The surface covered by the binder, a nanobody, lay across a strand and neighbouring helices of a bacterial type II toxin-antitoxin mRNA interferase toxin of the RelE/StbE family. It combined hydrophobic side chains with several charged ones. All structures and binding outcomes described here were computed predictions, not measurements.

Target sequence: MAGYSIFFRKSVEKDLSGIPKKDVMKILGRIKDLENDPRPPGSEKLTGQERYRLRQRKYRIVYTIQDDELTVWIVTIGHGKDVYR

Starting nanobody sequence: QVQLQESGGGLVQAGGSLRLSCTTSGFTFPIKSISWFRQAPGEEREFVGAINTNIDEIDYADSVEGRFTISRDNAKNTFYLQMNSLKTEDTAVYYCARPRFEYVVLLLNAFYDVWGQGTQVTVSS

Modelled complex:
């Protein structure tokens, strides 16, 4: 299966700015793995859309998948219980 | 072993020019995107600019836009940073880096997985 291309919405860089560097590195590693499998174990599909949520420790990565274009868009990254958006 | 190597740094008078080179080697395929960063003493590496041929973009930090130009040598694994109208605040070690993700240009150091050793640029008044 051909790999997926990873794109980031502009706001994601700001989402990461408050996160410790070593945690950012782990998050980016988890995101990199989506190139090979955009629906890994632990990925949760959100209602009614090609929107997914993936957990990396206390962080959540929200992304979309466009299978016909082999594209993943990283939409937001935040603390798992953070209701502040 | 995959490597990036910067060259062309040195001492230059304010208002002068330098051209830095970033030579790539050891990669299975030619690199299509690199970014330039710089680091002054006591500071974190800051984004200078990037060229990403996957998306046909060249981006510059506001502090250097209009003075610096990024280019690539076709068919060769070399990228250039042309620095004109240099100021003393441009004094830094300059690095080139390969992004982890090929289809975006992002500013945080964490987005880059291969770094060169750096080349010193010193701008005297």
């Amino acid at each position: 299966m051909a790999g997926y291309s990873i794109f980031f919405r502009k706001s994601v860089e700001k989402d990461l700015s408050g996160i410790p560097k070593k945690d950012v590195m782990k998050i980016l590693g988890r995101i990199k793995d989506l190139e090979n499998d955009p629906r890994p174990p632990g990925s949760e599909k959100l209602t009614g859309q090609e929107r997914y949520r993936l957990r990396q420790r206390k962080y959540r990565i929200v992304y979309t998948i466009q299978d016909d274009e082999l594209t993943v868009w990283i939409v937001t990254i935040g603390h798992g219980k953070d209701v502040y958006r | 072993q995959v490597q990036l190597q910067e060259s062309g740094g040195g001492l230059v008078q304010a208002g002068g020019s330098l051209r830095l080179s970033c030579t790539t080697s050891g990669f299975t395929f030619p690199i299509k995107s690199i970014s330039w960063f710089r680091q002054a003493p006591g500071e974190e590496r800051e984004f200078v600019g990037a060229i990403n041929t996957n998306i046909d973009e060249i981006d510059y930090a506001d502090s250097v836009e209009g003075r610096f130009t990024i280019s690539r040598d076709n068919a060769k694994n070399t990228f250039y940073l042309q620095m004109n109208s240099l100021k003393t605040e441009d004094t830094a070690v300059y690095y080139c880096a390969r992004p982890r993700f090929e289809y975006v240009v992002l500013l945080l150091n964490a987005f880059y997985d291969v770094w060169g050793q750096g080349t010193q640029v010193t701008v005297s008044s």

The starting design engaged this surface through CDR3. F101 packed against target I6, F8, L28, I31 and K32, F111 against target F8, L16 and L28, and Y103 against target strand residues S5 and F7. V104 and L106 also met target F8. The loop backbone hydrogen-bonded to target K32 at R100 and to target E13 at L107 and L108. Each variant was made from, and compared with, the best design so far, termed the baseline. All substitutions were in the binder, within CDR3 unless noted.

L106K/L107Y/L108Y was predicted to give a poorer binder than the baseline. All three leucines had contacted target E13, and L106 also target F8. No reliable pose emerged, so crowding by the tyrosines or a poorly placed lysine charge remained conjecture.

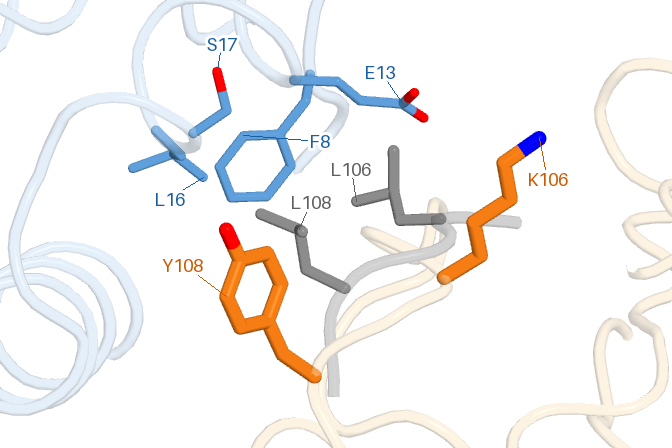
L108Y and L106K near target F8, E13, L16 and S17, with old side chains gray, new ones orange and target residues blue. In every panel, a dashed line is a polar contact in that particular model; the description keeps to bonds found in a majority of the models.

Computed binding strength for F101Y/Y103W/L107Y/F111N was lower than for the baseline. The variant could not be placed with confidence. Both phenylalanines had covered target F8 and L28, a hydrophobic patch that more polar replacements may have suited less.

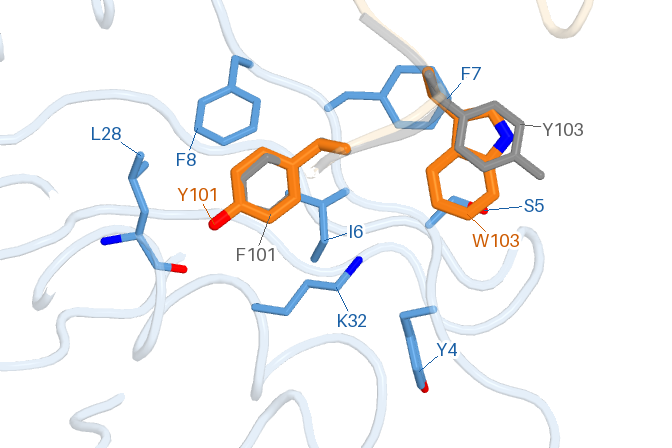
F101Y and Y103W, laid onto the earlier pose, with target Y4 to F8, L28 and K32.

E102P/L107R/N109E was classified as strongly enhancing predicted affinity. Whereas N109 had lacked a stable contact, E109 formed a salt bridge with target K21. R107 preserved the leucine's contacts with target E13. P102 only grazed target K32 and E35, but may have stiffened the loop or removed an acid near the latter. The salt bridge was a plausible contributor, though not isolated, and all three substitutions were carried forward.

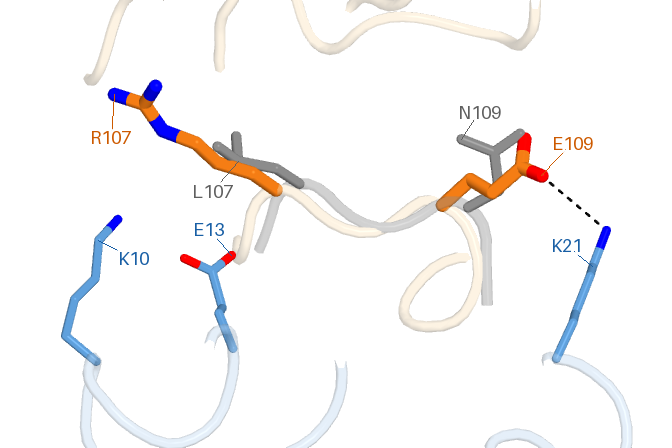
L107R and N109E with target K10, E13 and K21.

Grafting D59T/F101M/R107K/F111Y onto the baseline left its modelled grip about unchanged. M101 lost target L28, and Y111 lost target F8 and L16. New contacts, from R100 to the backbone of target M25 and from L106 to target L28, may have compensated. K107 behaved like the arginine, and CDR2 position 59 stayed unengaged. The baseline was retained.

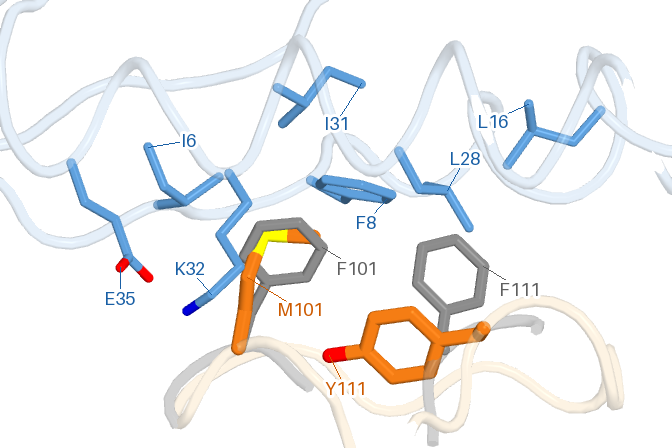
F101M and F111Y with target F8, L16, L28 and I31.

F101W/A110V/F111M was predicted to give a better binder and became the baseline. W101 kept the phenylalanine's packing and added a hydrogen bond to target E35, as an indole NH can. V110 packed against target K21, V24 and M25, on a helix that alanine had only brushed. These gains apparently outweighed the loss of target L16 at position 111 and of the bond from R100 to target K32.

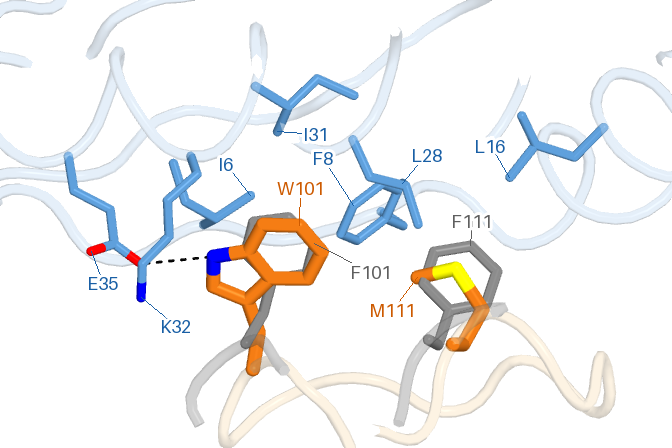
F101W and F111M with target F8, L16, L28 and E35.

Computed binding for Y103K/L108D/V110G was far weaker than for the baseline. K103 lost target S5, D108 exchanged target E13, L16 and S17 for V24, and G110 scarcely reached the helix. R107 also lost its hydrogen bond to target E13. Reduced hydrophobic cover, with a carboxylate replacing a packed leucine, probably contributed.

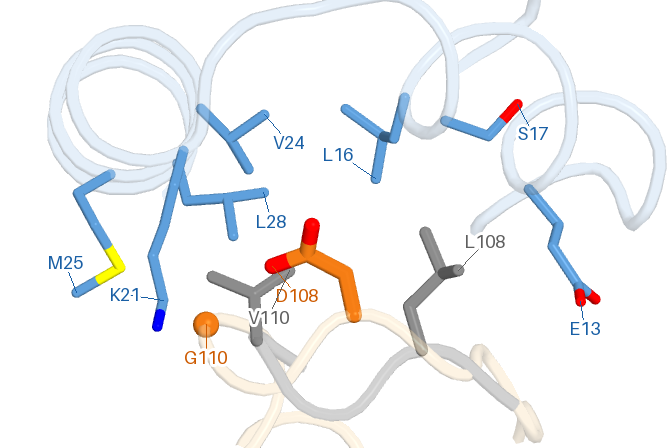
L108D and V110G with target E13, L16, V24 and M25.

R100E/Y103R/M111G was classified as strongly reducing predicted affinity, and its binding mode was uncertain. The replaced residues had packed on both the target strand and its helical M25 and L28. Glycine at 111 presumably left target F8 and L28 less covered, although the charge changes could also have mattered.

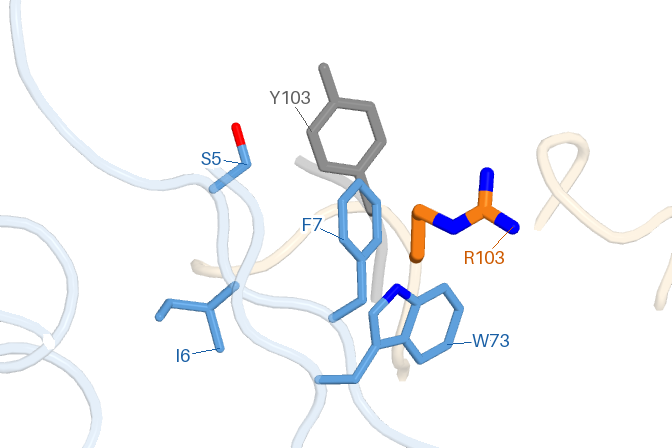
Y103R with target S5, I6, F7 and W73.

Introducing D59Q/L106W/V110Y loosened the baseline's modelled grip. W106 and CDR2 residue Q59 no longer reached target K10, and Y110 lost target M25. Y103 and V104 also gave up strand contacts, suggesting that the larger rings shifted the loop.

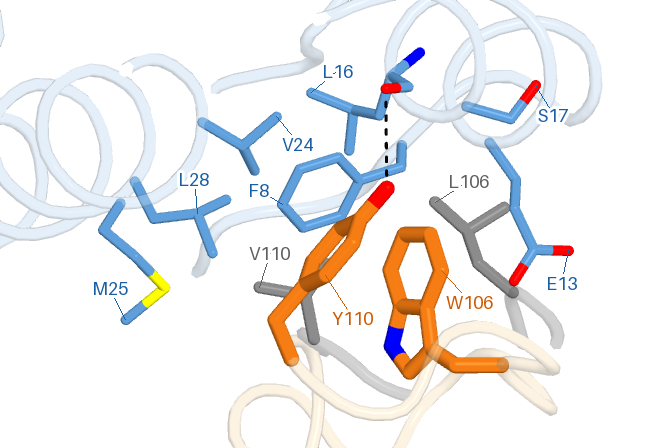
V110Y and L106W with target F8, E13, V24 and M25.

D59Y/W101M/Y103L/L108N was predicted to bind far more poorly than the baseline, and gave no dependable pose. Methionine could not replace the tryptophan's hydrogen bond to target E35, but had been tolerated at 101 earlier. Removing Y103 from the target strand and L108 from target L16 may therefore have mattered too. D59, in CDR2, had only skimmed target K10.

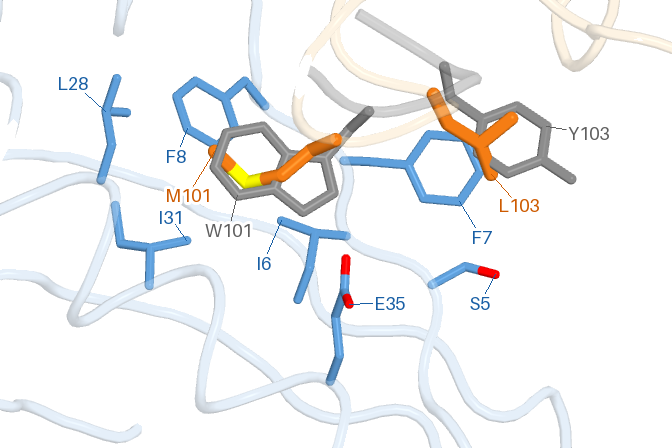
W101M and Y103L with target S5 to F8, L28 and E35.

Computed binding strength for R100L/W101V/L108H fell far below the baseline. The new contacts were unresolved, but valine was probably too short to span target I6, F8, L28 and I31, and histidine put a polar ring where leucine had met target L16.

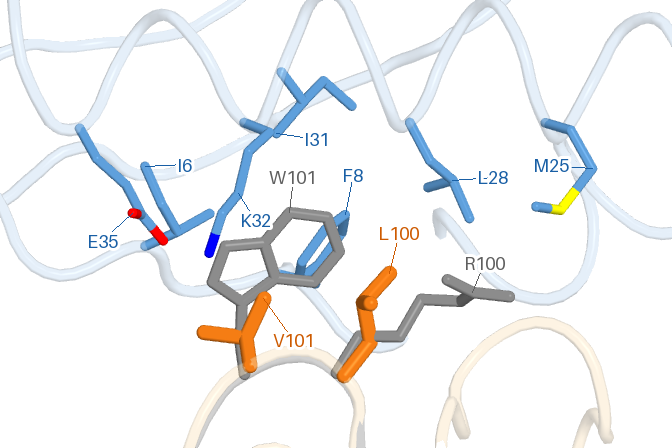
W101V and R100L, laid onto the earlier pose, with target F8, M25, L28 and I31.

W101F/L106A/V110M/M111F was classified as enhancing predicted affinity and became the baseline. F101 kept the tryptophan's packing without its bond to target E35, F111 regained target L16, and M110 met the same residues as valine. A106 gave up target F8 and K10, while backbone hydrogen bonds returned from R100 to target K32 and from L108 to target E13. The loop may have seated better, though no single substitution could be credited.

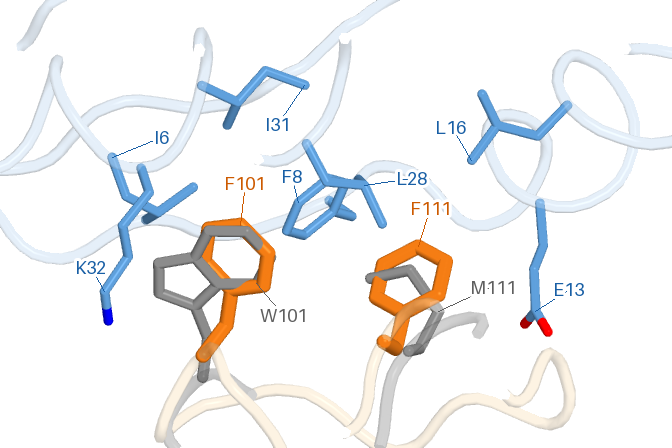
W101F and M111F with target F8, L16, L28 and I31.

Adding R100Q/F101L/E109Y/F111Y greatly loosened the baseline's modelled grip and left the pose undefined. Tyrosine at 109 lacked the charge needed to pair with target K21, and both phenylalanines on the hydrophobic patch were altered. Either change could have contributed.

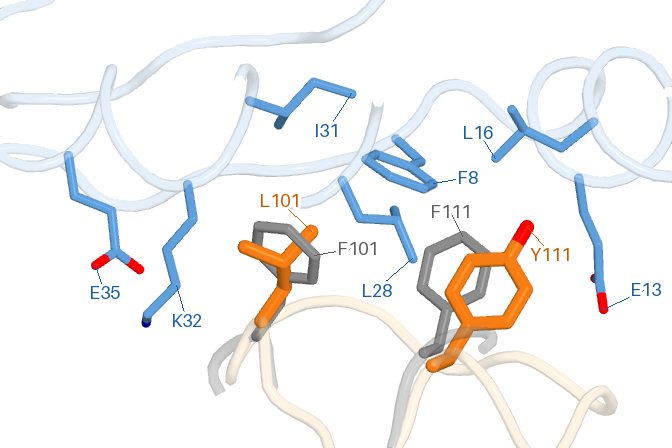
F101L and F111Y with target F8, L16, L28 and I31.

F101L/A106G/R107L was predicted to give a much poorer binder than the baseline. L101 still met target I6, F8 and K32 but not L28 or I31, and the unaltered E109 lost its salt bridge to target K21. These losses seemed the likelier causes, since G106 remained marginal and L107 kept the backbone bond to target E13.

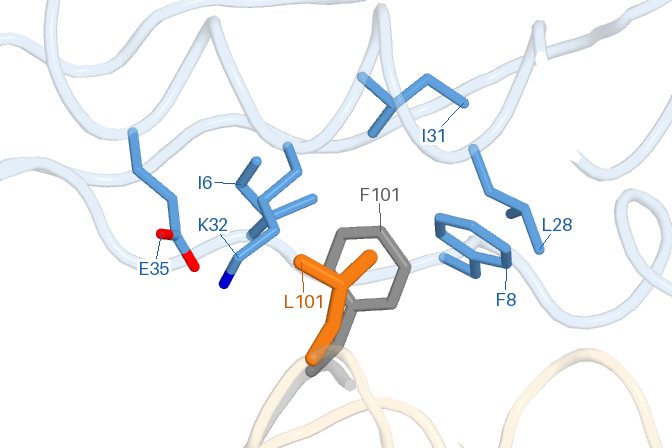
F101L with target I6, F8, L28, I31 and K32.

Computed binding for R100S/P102T/R107G/L108I was much weaker than for the baseline, with no trustworthy placement. Positions 100, 107 and 108 had supplied backbone bonds to target K32 and E13. Removing proline and adding glycine may have made the loop too flexible to hold them.

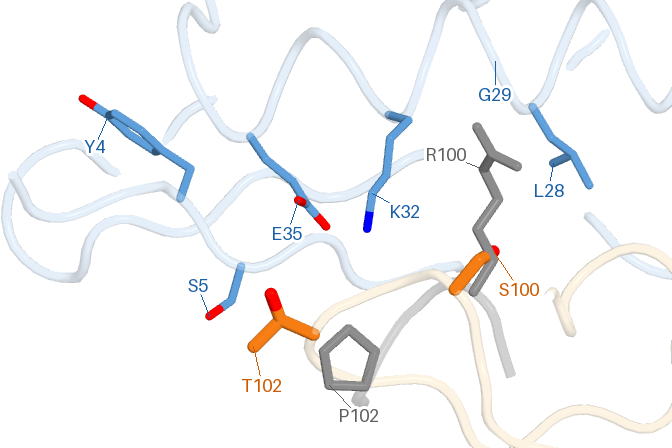
R100S and P102T with target L28, G29, K32 and E35.

F101Y/Y103L/A106K/F111M was classified as strongly reducing predicted affinity. Its contacts could not be assigned. All three aromatic residues packing on the target strand had changed, and a hydroxyl at 101 may have been costly beside target I6 and I31. M111 had appeared in an improved variant, so seemed an unlikely sole cause.

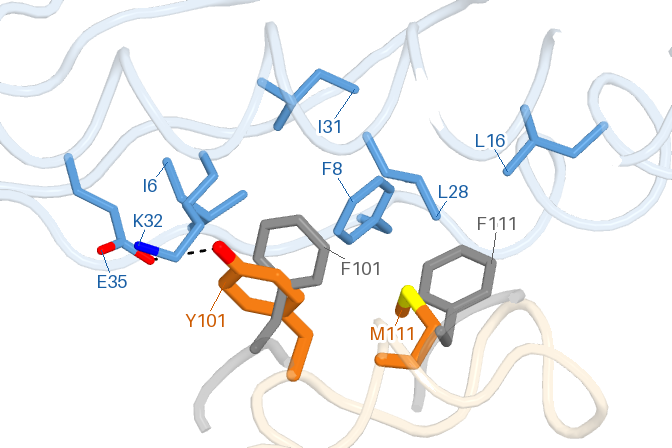
F101Y and F111M with target I6, F8, L16 and L28.

Placing R100Q/R107N/L108Y on the baseline weakened its modelled grip. Q100 and N107 kept their hydrogen bonds to target K32 and E13, as backbone contacts often allow. Y108 still met target L16 but lost both packing and hydrogen bonding with target E13, suggesting that the ring fitted less well than leucine.

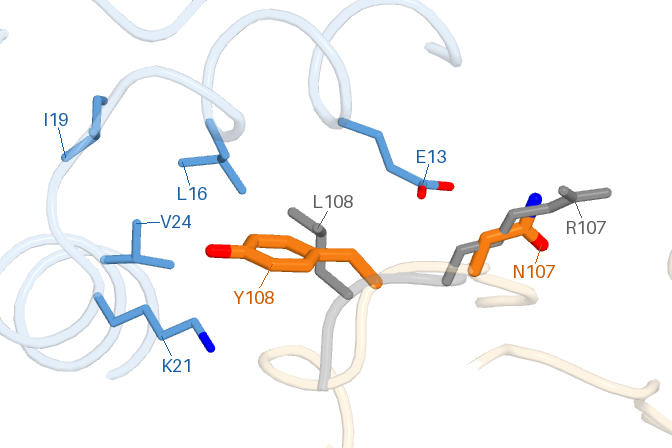
L108Y and R107N with target E13, L16, I19 and V24.

F29S/I31P/R100I/M110A was predicted to bind on par with the baseline and was not adopted. CDR1 positions 29 and 31 made no lasting contact before or after. A110 kept target V24 but lost K21 and M25, perhaps offset by added packing of I100 on target K32 and E109 on target K21.

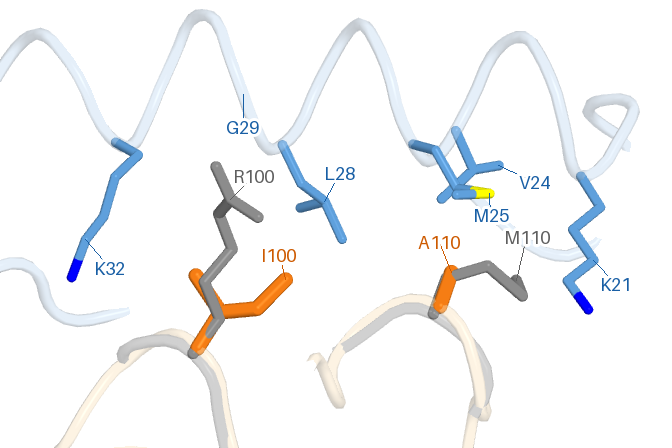
M110A and R100I with target K21, V24, M25 and K32.

Computed binding strength for I31P/N54R/R100I/M110A was about level with the baseline, which was retained. I100 again added packing on target K32, while A110 touched only target V24. Positions 31 in CDR1 and 54 in CDR2 stayed unengaged, consistent with an interface dominated by CDR3.

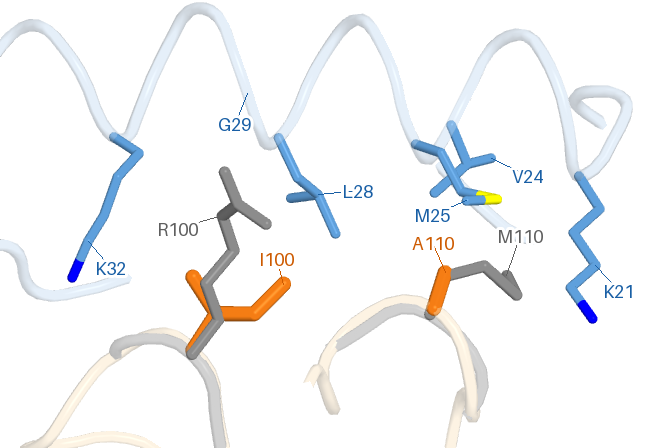
M110A and R100I beside target K21, V24, L28 and K32.

The best design overall carried E102P/L106A/L107R/N109E/A110M and was predicted to bind far better than the start. Its confidently modelled interface also included a salt bridge from framework E44 to target K21.

Final nanobody sequence: QVQLQESGGGLVQAGGSLRLSCTTSGFTFPIKSISWFRQAPGEEREFVGAINTNIDEIDYADSVEGRFTISRDNAKNTFYLQMNSLKTEDTAVYYCARPRFPYVVARLEMFYDVWGQGTQVTVSS

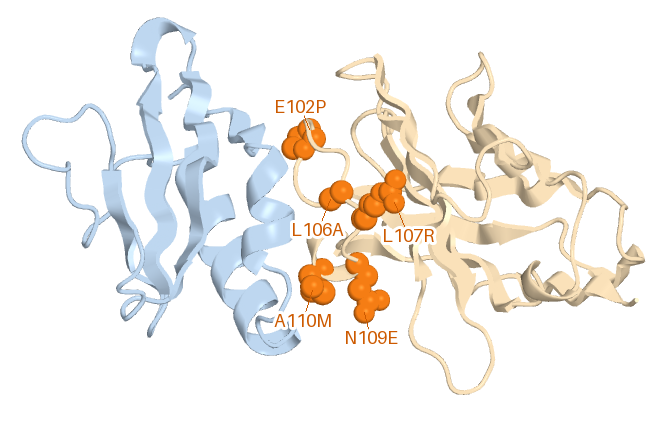
The final complex, with the target pale blue, the binder pale orange and side chains differing from the start as orange spheres.

Overall, the predictions favored a CDR3 that covered target I6, F8, L16, L28 and I31 with large nonpolar side chains: phenylalanine or tryptophan at 101, and phenylalanine or methionine at 111. The better designs kept Y103 on the target strand and L108 against target E13 and L16, and combined proline at 102 with glutamate at 109, opposite target K21. Valine or methionine at 110 covered target V24 and M25, although alanine was tolerated alongside I100, and alanine sufficed at 106. Positions 100 and 107 bonded through the backbone and accepted several side chains. With the caveat that substitutions were always made in groups, the predictions disfavored leucine, valine or tyrosine at 101, lysine or tryptophan at 106, replacement of Y103, L108 or E109, and new glycines in the loop.